Designing a minibinder against a Thalassobaculum cytochrome c

Our target is cytochrome c, mono- and diheme variants, from Thalassobaculum.

Target sequence: MSIEEADREDGNRPDDTVMRLGSEIYATQCAACHGPEGKGVPGMFATLAGSSLVHARNPTTLIRLVLDGARAVPTDRYPTPVAMPAFDWKLSDAELAATPSYVRNAFGNDAEAVSEEAVADIRGGE

Starting binder: QHLFVPEELTVEGQVVLRQVFDIADSRDESRENILALIEFLFGPNPVIYDEEFEREAARQVDRFLEENRQ

No experiment stands behind these structures or binding outcomes; all are predictions.

1. The Asn33Asp replacement, in the binder's first helix, is predicted to leave affinity about the same. Asn33 rests against target Thr61 and hydrogen-bonds to it and to the backbone of target Asn58. Aspartate, which lacks the amide's hydrogen-bond donor, only grazes this patch. Those bonds seem dispensable in the starting design, which remains our best so far, the incumbent.

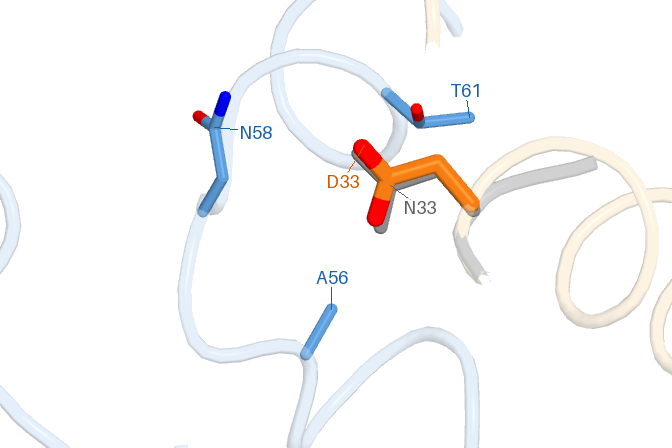
Asn33Asp, with the old side chain in gray, the new one in orange, and target Ala56, Asn58 and Thr61 in blue. These views use one predicted model apiece and draw its polar contacts as dashes; a bond that most other predictions lack is treated as absent in the text.

2. Versus the incumbent, a candidate with the loop replacements Glu12Asp and Asn45Asp is predicted to bind about equally well. Binder position 12 loses a faint contact with target Pro74, and position 45 loosens against target Tyr78. The pose shifts, and binder Glu29 loses its hydrogen bond to target Thr61. We keep neither replacement.

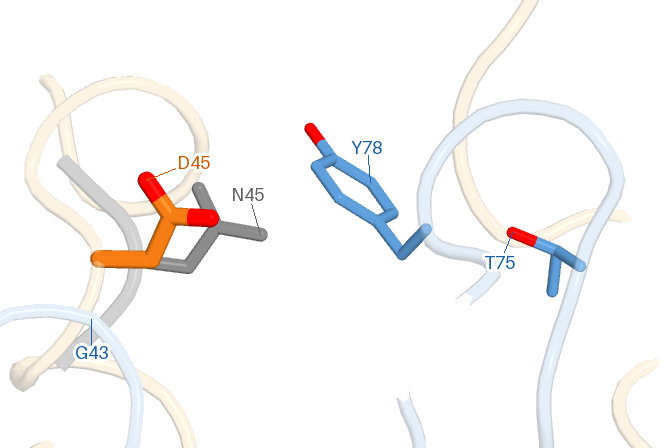
Asn45Asp beside target Gly43, Thr75 and Tyr78.

3. Within the binder's second strand, the Val20Pro change increases predicted affinity. Neither residue holds a steady contact with the target here, but the pose moves. Binder Glu12 gains a salt bridge to target Arg77, while binder Gln14 and Ile48 settle against target Thr75 and Tyr78, respectively. Some contacts go, including hydrogen bonds from the binder's helix. Proline restricts the backbone, so its benefit may be indirect. This becomes the incumbent.

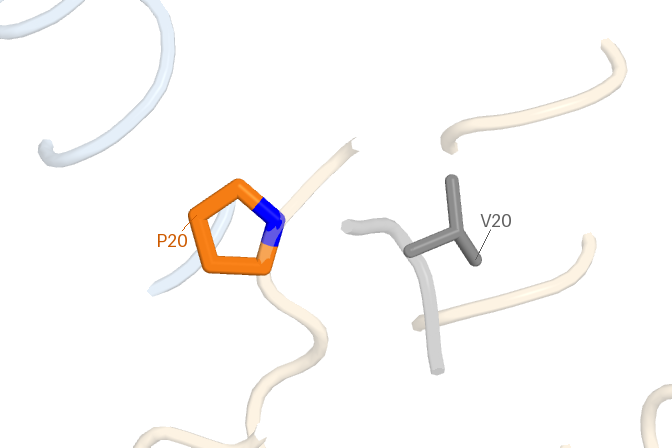
Val20Pro, with the old binder laid onto the new pose.

4. Phe40Val in the binder is expected to lower affinity sharply. Phe40 reaches from the first helix into a hydrophobic patch formed by target Ala46, Leu48, Leu53 and Leu65. With valine, the binder cannot be placed reliably on the target. The short, branched side chain probably fails to fill the space the ring occupies, and we keep the incumbent.

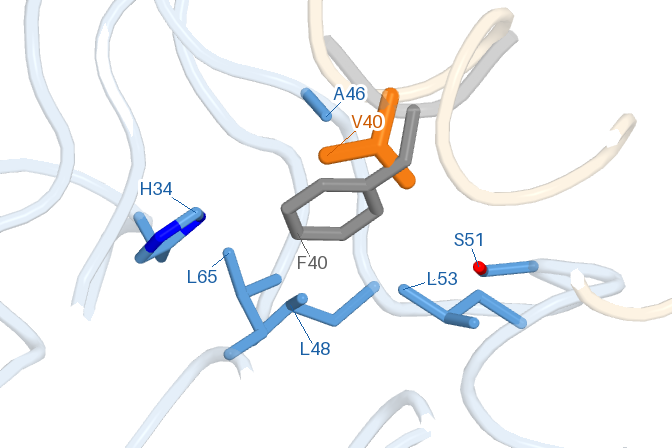
Phe40Val among target His34, Ala46, Leu48, Leu53 and Leu65.

5. When Phe40Tyr and Ile48Val are introduced into the incumbent, predicted binding improves. Tyr40 keeps a ring in the hydrophobic patch, meeting target His34 in place of Leu48. In the binder's loop, Val48 retains target Tyr78 and adds Arg77, while binder Gln14 gains hydrogen bonds to target Asp76. We cannot assign the gain to either replacement, and both go forward.

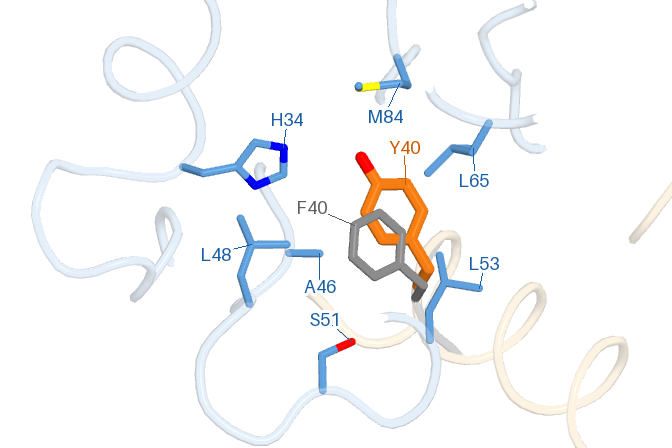
Phe40Tyr among target His34, Ala46, Leu48, Leu53 and Leu65.

6. The Gln19His and Asn33Asp replacements together severely compromise predicted affinity. In the incumbent, Gln19 on the second strand skims target Gly69, Ala70 and Arg71, and binder Asn33 hydrogen-bonds to the backbone of target Asn58. The candidate has no trustworthy pose, so we cannot read its contacts or divide the blame. We set it aside.

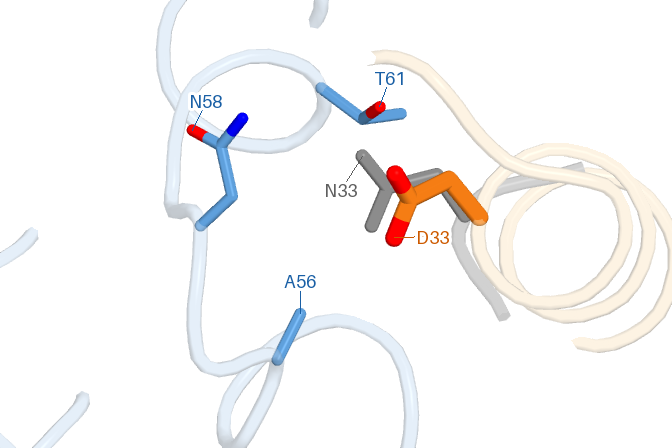
Asn33Asp near target Ala56, Asn58 and Thr61.

7. Versus the incumbent, Asn33Asp with Val47Glu is predicted to bind far worse. Binder loop position 47 keeps its backbone hydrogen bond to target Arg77, but Asp33 loses the bond to target Asn58, and other binder contacts with target Ala56, Asn58 and Thr60 disappear. Added negative charge may be unwelcome, although Asp33 alone is tolerated in the starting design. Neither replacement is kept.

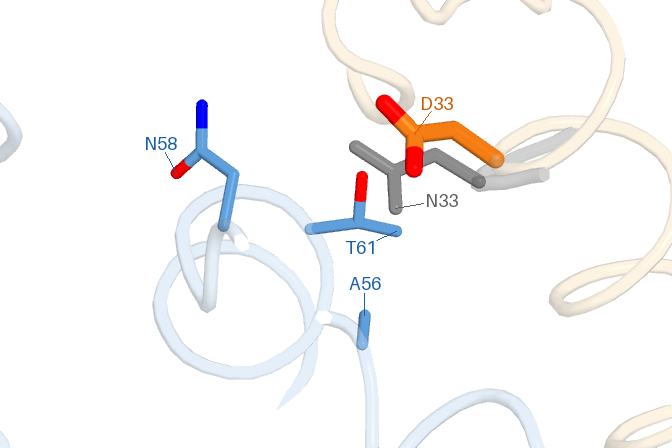
Asn33Asp with target Ala56, Asn58 and Thr61.

8. Gln19His alone in the binder is expected to lower affinity greatly. Histidine gives up glutamine's light touch on the target loop from Gly69 to Arg71, and binder Gln14 loses its packing and hydrogen bonds with target Asp76. A marginal residue can apparently influence contacts farther along its strand. The incumbent stays.

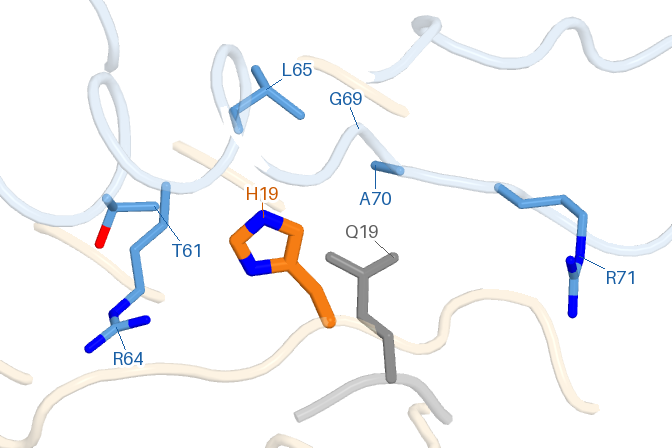
Gln19His near target Arg64, Leu65, Gly69, Ala70 and Arg71.

9. When Glu7Phe and Gln19His enter the incumbent together, modelled binding improves. Position 7, on the binder's first strand, has no lasting target contact before or after, and His19 only brushes target Gly69 and Ala70. Elsewhere, binder His2 meets target Ile122, binder Phe4 meets target Thr60, and binder Val16 pairs its backbone with target Val73. Since His19 alone is unfavorable, Phe7 makes the difference in this pairing. Its own contacts do not explain why, though it may change how the strands sit. We carry both forward.

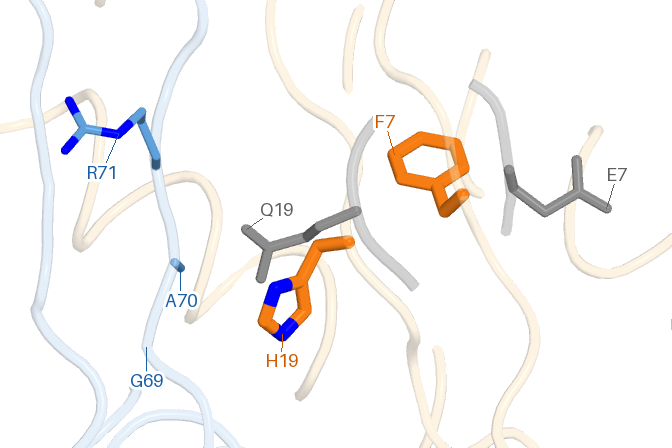
Gln19His and Glu7Phe, with target Gly69, Ala70 and Arg71.

10. The Val16Met and Glu29Lys replacements are predicted to compromise affinity badly. Met16, on the second strand, preserves the backbone bond to target Val73 and reaches target Tyr78. On the helix, Lys29 loses glutamate's slight contact with target Arg57, plausibly through charge repulsion. Binder Arg27 and Asp28 gain contacts, but binder His2, Phe4 and Asp22 lose theirs with target Ile122 or Thr60. New contacts need not be a net gain, and we drop the pair.

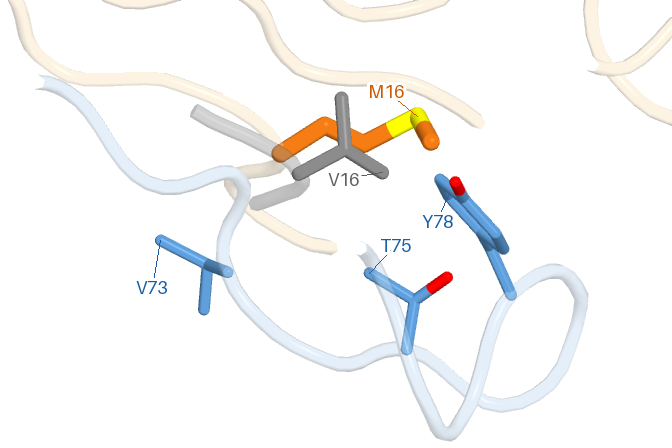
Val16Met beside target Val73, Thr75 and Tyr78.

11. Versus the incumbent, Gln14Gly with Phe21Tyr is computed to bind much worse. Both lie on the binder's second strand. Glycine removes the side chain lying against target Thr75 and may loosen the strand, while Tyr21 scarcely reaches target Thr61, where phenylalanine packs. Binder Phe4 and Asp22 also leave target Thr60. Either replacement could be responsible, and we keep neither.

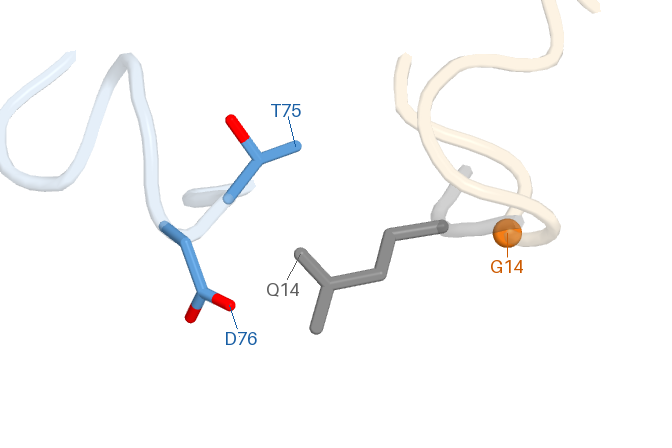
Gln14Gly beside target Thr75 and Asp76.

12. Within the binder, the Pro44Leu change decreases predicted affinity. Pro44, in the loop after the first helix, lies along target Gly43, Met44, Phe45 and Ala46, with a backbone hydrogen bond to Gly43. Leucine keeps that packing and adds target Val82, but the backbone bond goes, as does a hydrogen bond from binder Tyr40 to target His34. Loop shape may matter more than extra hydrophobic surface, and proline stays.

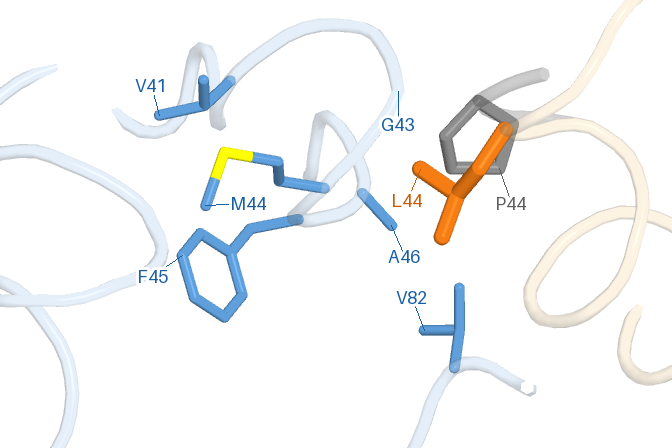
Pro44Leu against target Gly43, Met44, Phe45, Ala46 and Val82.

13. Glu29Leu in the binder is expected to lower affinity steeply. Leucine loses glutamate's light contact with target Arg57. As in the candidate carrying Lys29, binder Arg27 and Asp28 gain contacts around target Asn58, Thr60 and Thr61, while binder Asp22 leaves Thr60. Seeing this with a neutral residue suggests that the negative charge itself helps position the helix. We retain Glu29.

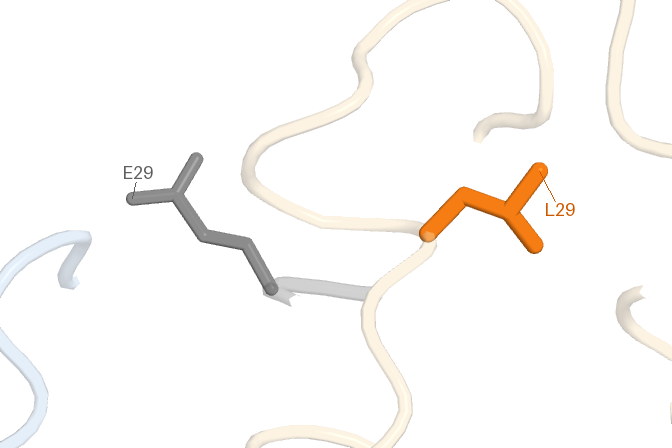
Glu29Leu, with the old binder laid onto the new pose.

14. When Pro44Met is introduced into the incumbent, predicted binding declines. Methionine keeps the backbone bond to target Gly43 and most of the packing, losing target Met44, while binder Gln14 regains a hydrogen bond to target Asp76. So a broken backbone bond cannot explain both this result and leucine's. Proline's compact, rigid ring is the likelier common factor, and we keep it.

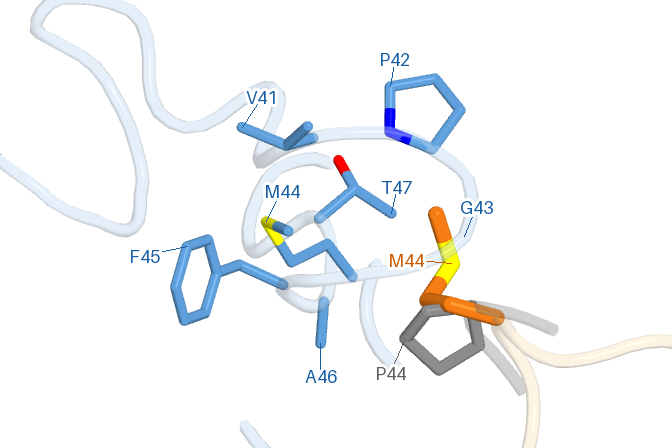
Pro44Met against target Gly43, Met44, Phe45 and Ala46.

15. The Pro44Tyr and Asn45Tyr replacements compromise predicted affinity. Tyr44 retains target Ala46 and now packs against target Thr47, hydrogen-bonding to its backbone. Tyr45, where asparagine only grazes target Gly43, bonds to that residue's backbone and reaches target Val82. Binder Tyr40 loses its bond to target His34. The rearranged contacts apparently fall short of the original loop's fit, and the incumbent stands.

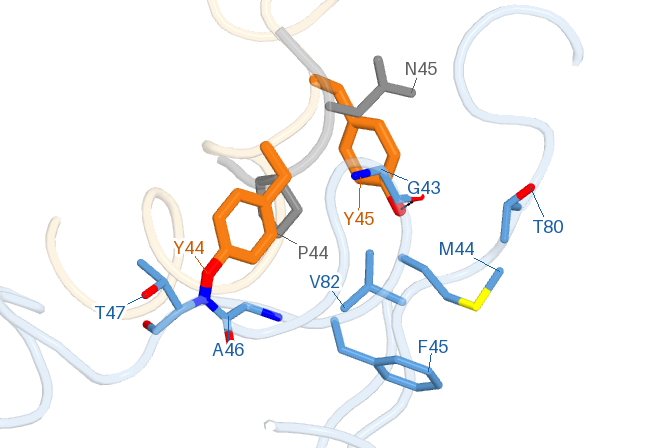
Pro44Tyr and Asn45Tyr with target Gly43, Ala46, Thr47 and Val82.

16. Versus the incumbent, Tyr40Phe is predicted to bind better. Removing the hydroxyl sacrifices the hydrogen bond to target His34, yet the ring still lies against His34, Ala46, Leu53 and Leu65 and recovers Leu48. In this largely nonpolar patch, the bond may not repay the cost of stripping water from a hydroxyl. This hints that Val48 drives the gain in candidate 5, though the background has since changed. Phe40 goes forward.

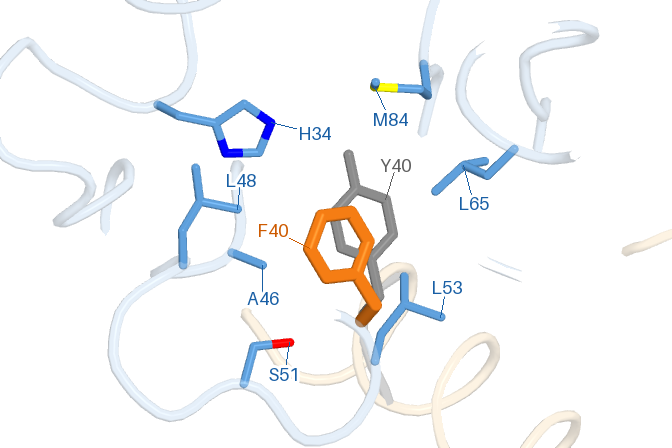
Tyr40Phe among target His34, Ala46, Leu48, Leu53 and Leu65.

17. Within the binder, the Phe40Trp change decreases computed affinity. Tryptophan touches the same target residues, and binder Glu32 and Asn33 gain contacts. However, binder Phe4 leaves target Ile122, and binder Asp50 loses its salt bridge to target Arg77. The larger ring may fit only by disturbing distant parts of the interface. We stay with phenylalanine.

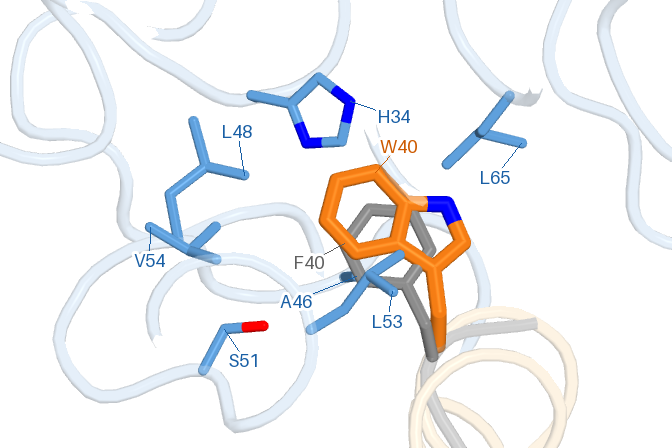
Phe40Trp among target His34, Ala46, Leu48, Leu53 and Leu65.

18. His2Ile and Phe4Gln in the binder are expected to lower affinity greatly. Near the binder's amino terminus, His2 rests on target Thr60, Asp121 and Ile122, while first-strand Phe4 covers target Thr60, Arg64 and Ile122. Their replacements reach only Arg64, and isoleucine hardly does that. A new salt bridge from binder Asp22 to Arg64 apparently cannot make up for the lost ring packing. We discard the pair.

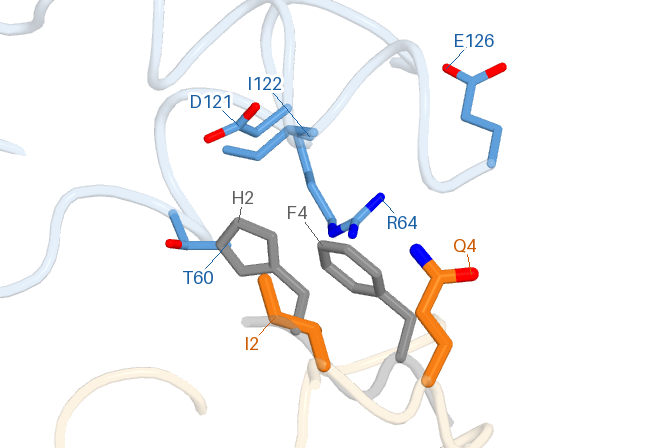
Phe4Gln and His2Ile near target Thr60, Arg64, Asp121 and Ile122.

19. When Leu37Tyr and Pro44Gln are introduced into the incumbent, predicted binding declines sharply. On the binder's helix, Tyr37 keeps target Thr61 and Leu65 but loses Leu53. Gln44 keeps the backbone bond to target Gly43 but loses target Met44. Binder Phe40, Leu41 and Asp50 also shed contacts. A crowded helix face and a looser loop could both contribute, and neither replacement is kept.

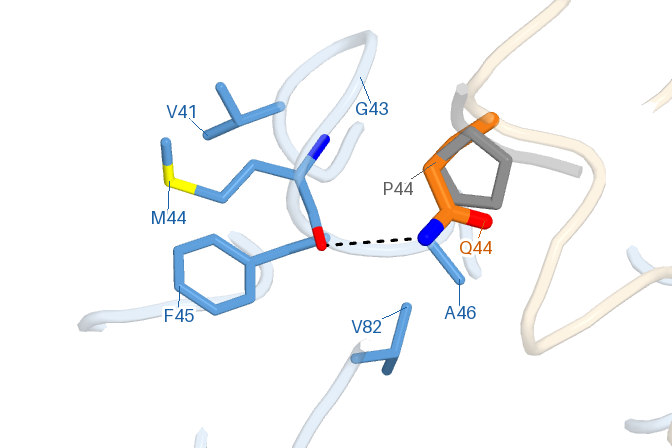
Pro44Gln against target Gly43, Met44, Phe45 and Ala46.

The best design overall is candidate 16, which is predicted to bind far better than the start and has a confidently modelled interface. It carries Glu7Phe, Gln19His, Val20Pro and Ile48Val, with position 40 back at phenylalanine.

Final binder: QHLFVPFELTVEGQVVLRHPFDIADSRDESRENILALIEFLFGPNPVVYDEEFEREAARQVDRFLEENRQ

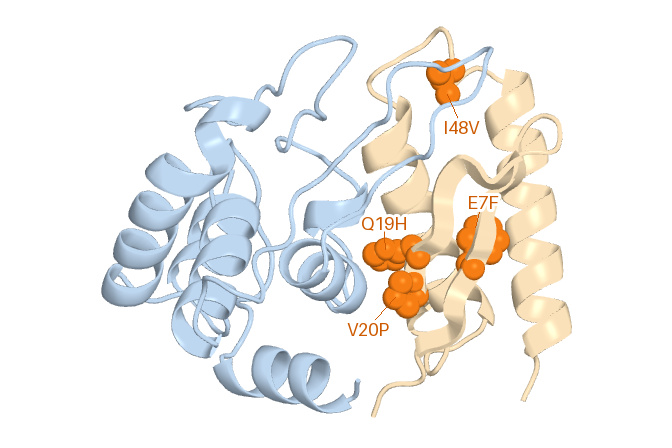
The final complex, with the target in pale blue, the binder in pale orange, and side chains that differ from the start as orange spheres.

So what does this target want? The predictions favor a hydrophobic helix face, with binder Ala36, Leu37 and Leu41 surrounding Phe40, whose ring sits against target Leu48, Leu53 and Leu65. Valine appears too small there, tryptophan too large and tyrosine needlessly polar. In the following loop, they favor proline at binder position 44, lying along target Gly43 to Ala46.

On the strand side, they favor rings at binder positions 2 and 4 against target Thr60 and Ile122, although these are only tested together. Binder Pro20 ends up against target Arg64, and binder Phe21 against target Thr61. Binder Val16 pairs its backbone with target Val73, and binder loop residue Val48 meets target Tyr78. The favored design also offers acidic side chains to the target's arginines: Glu29 to Arg57, and Glu12 and Asp50 to Arg77.

The predictions argue against removing the charge at binder position 29, trading Pro44 for a larger side chain, or introducing His19 without Phe7. They favor preserving the fit across the whole interface over adding a local contact at its expense.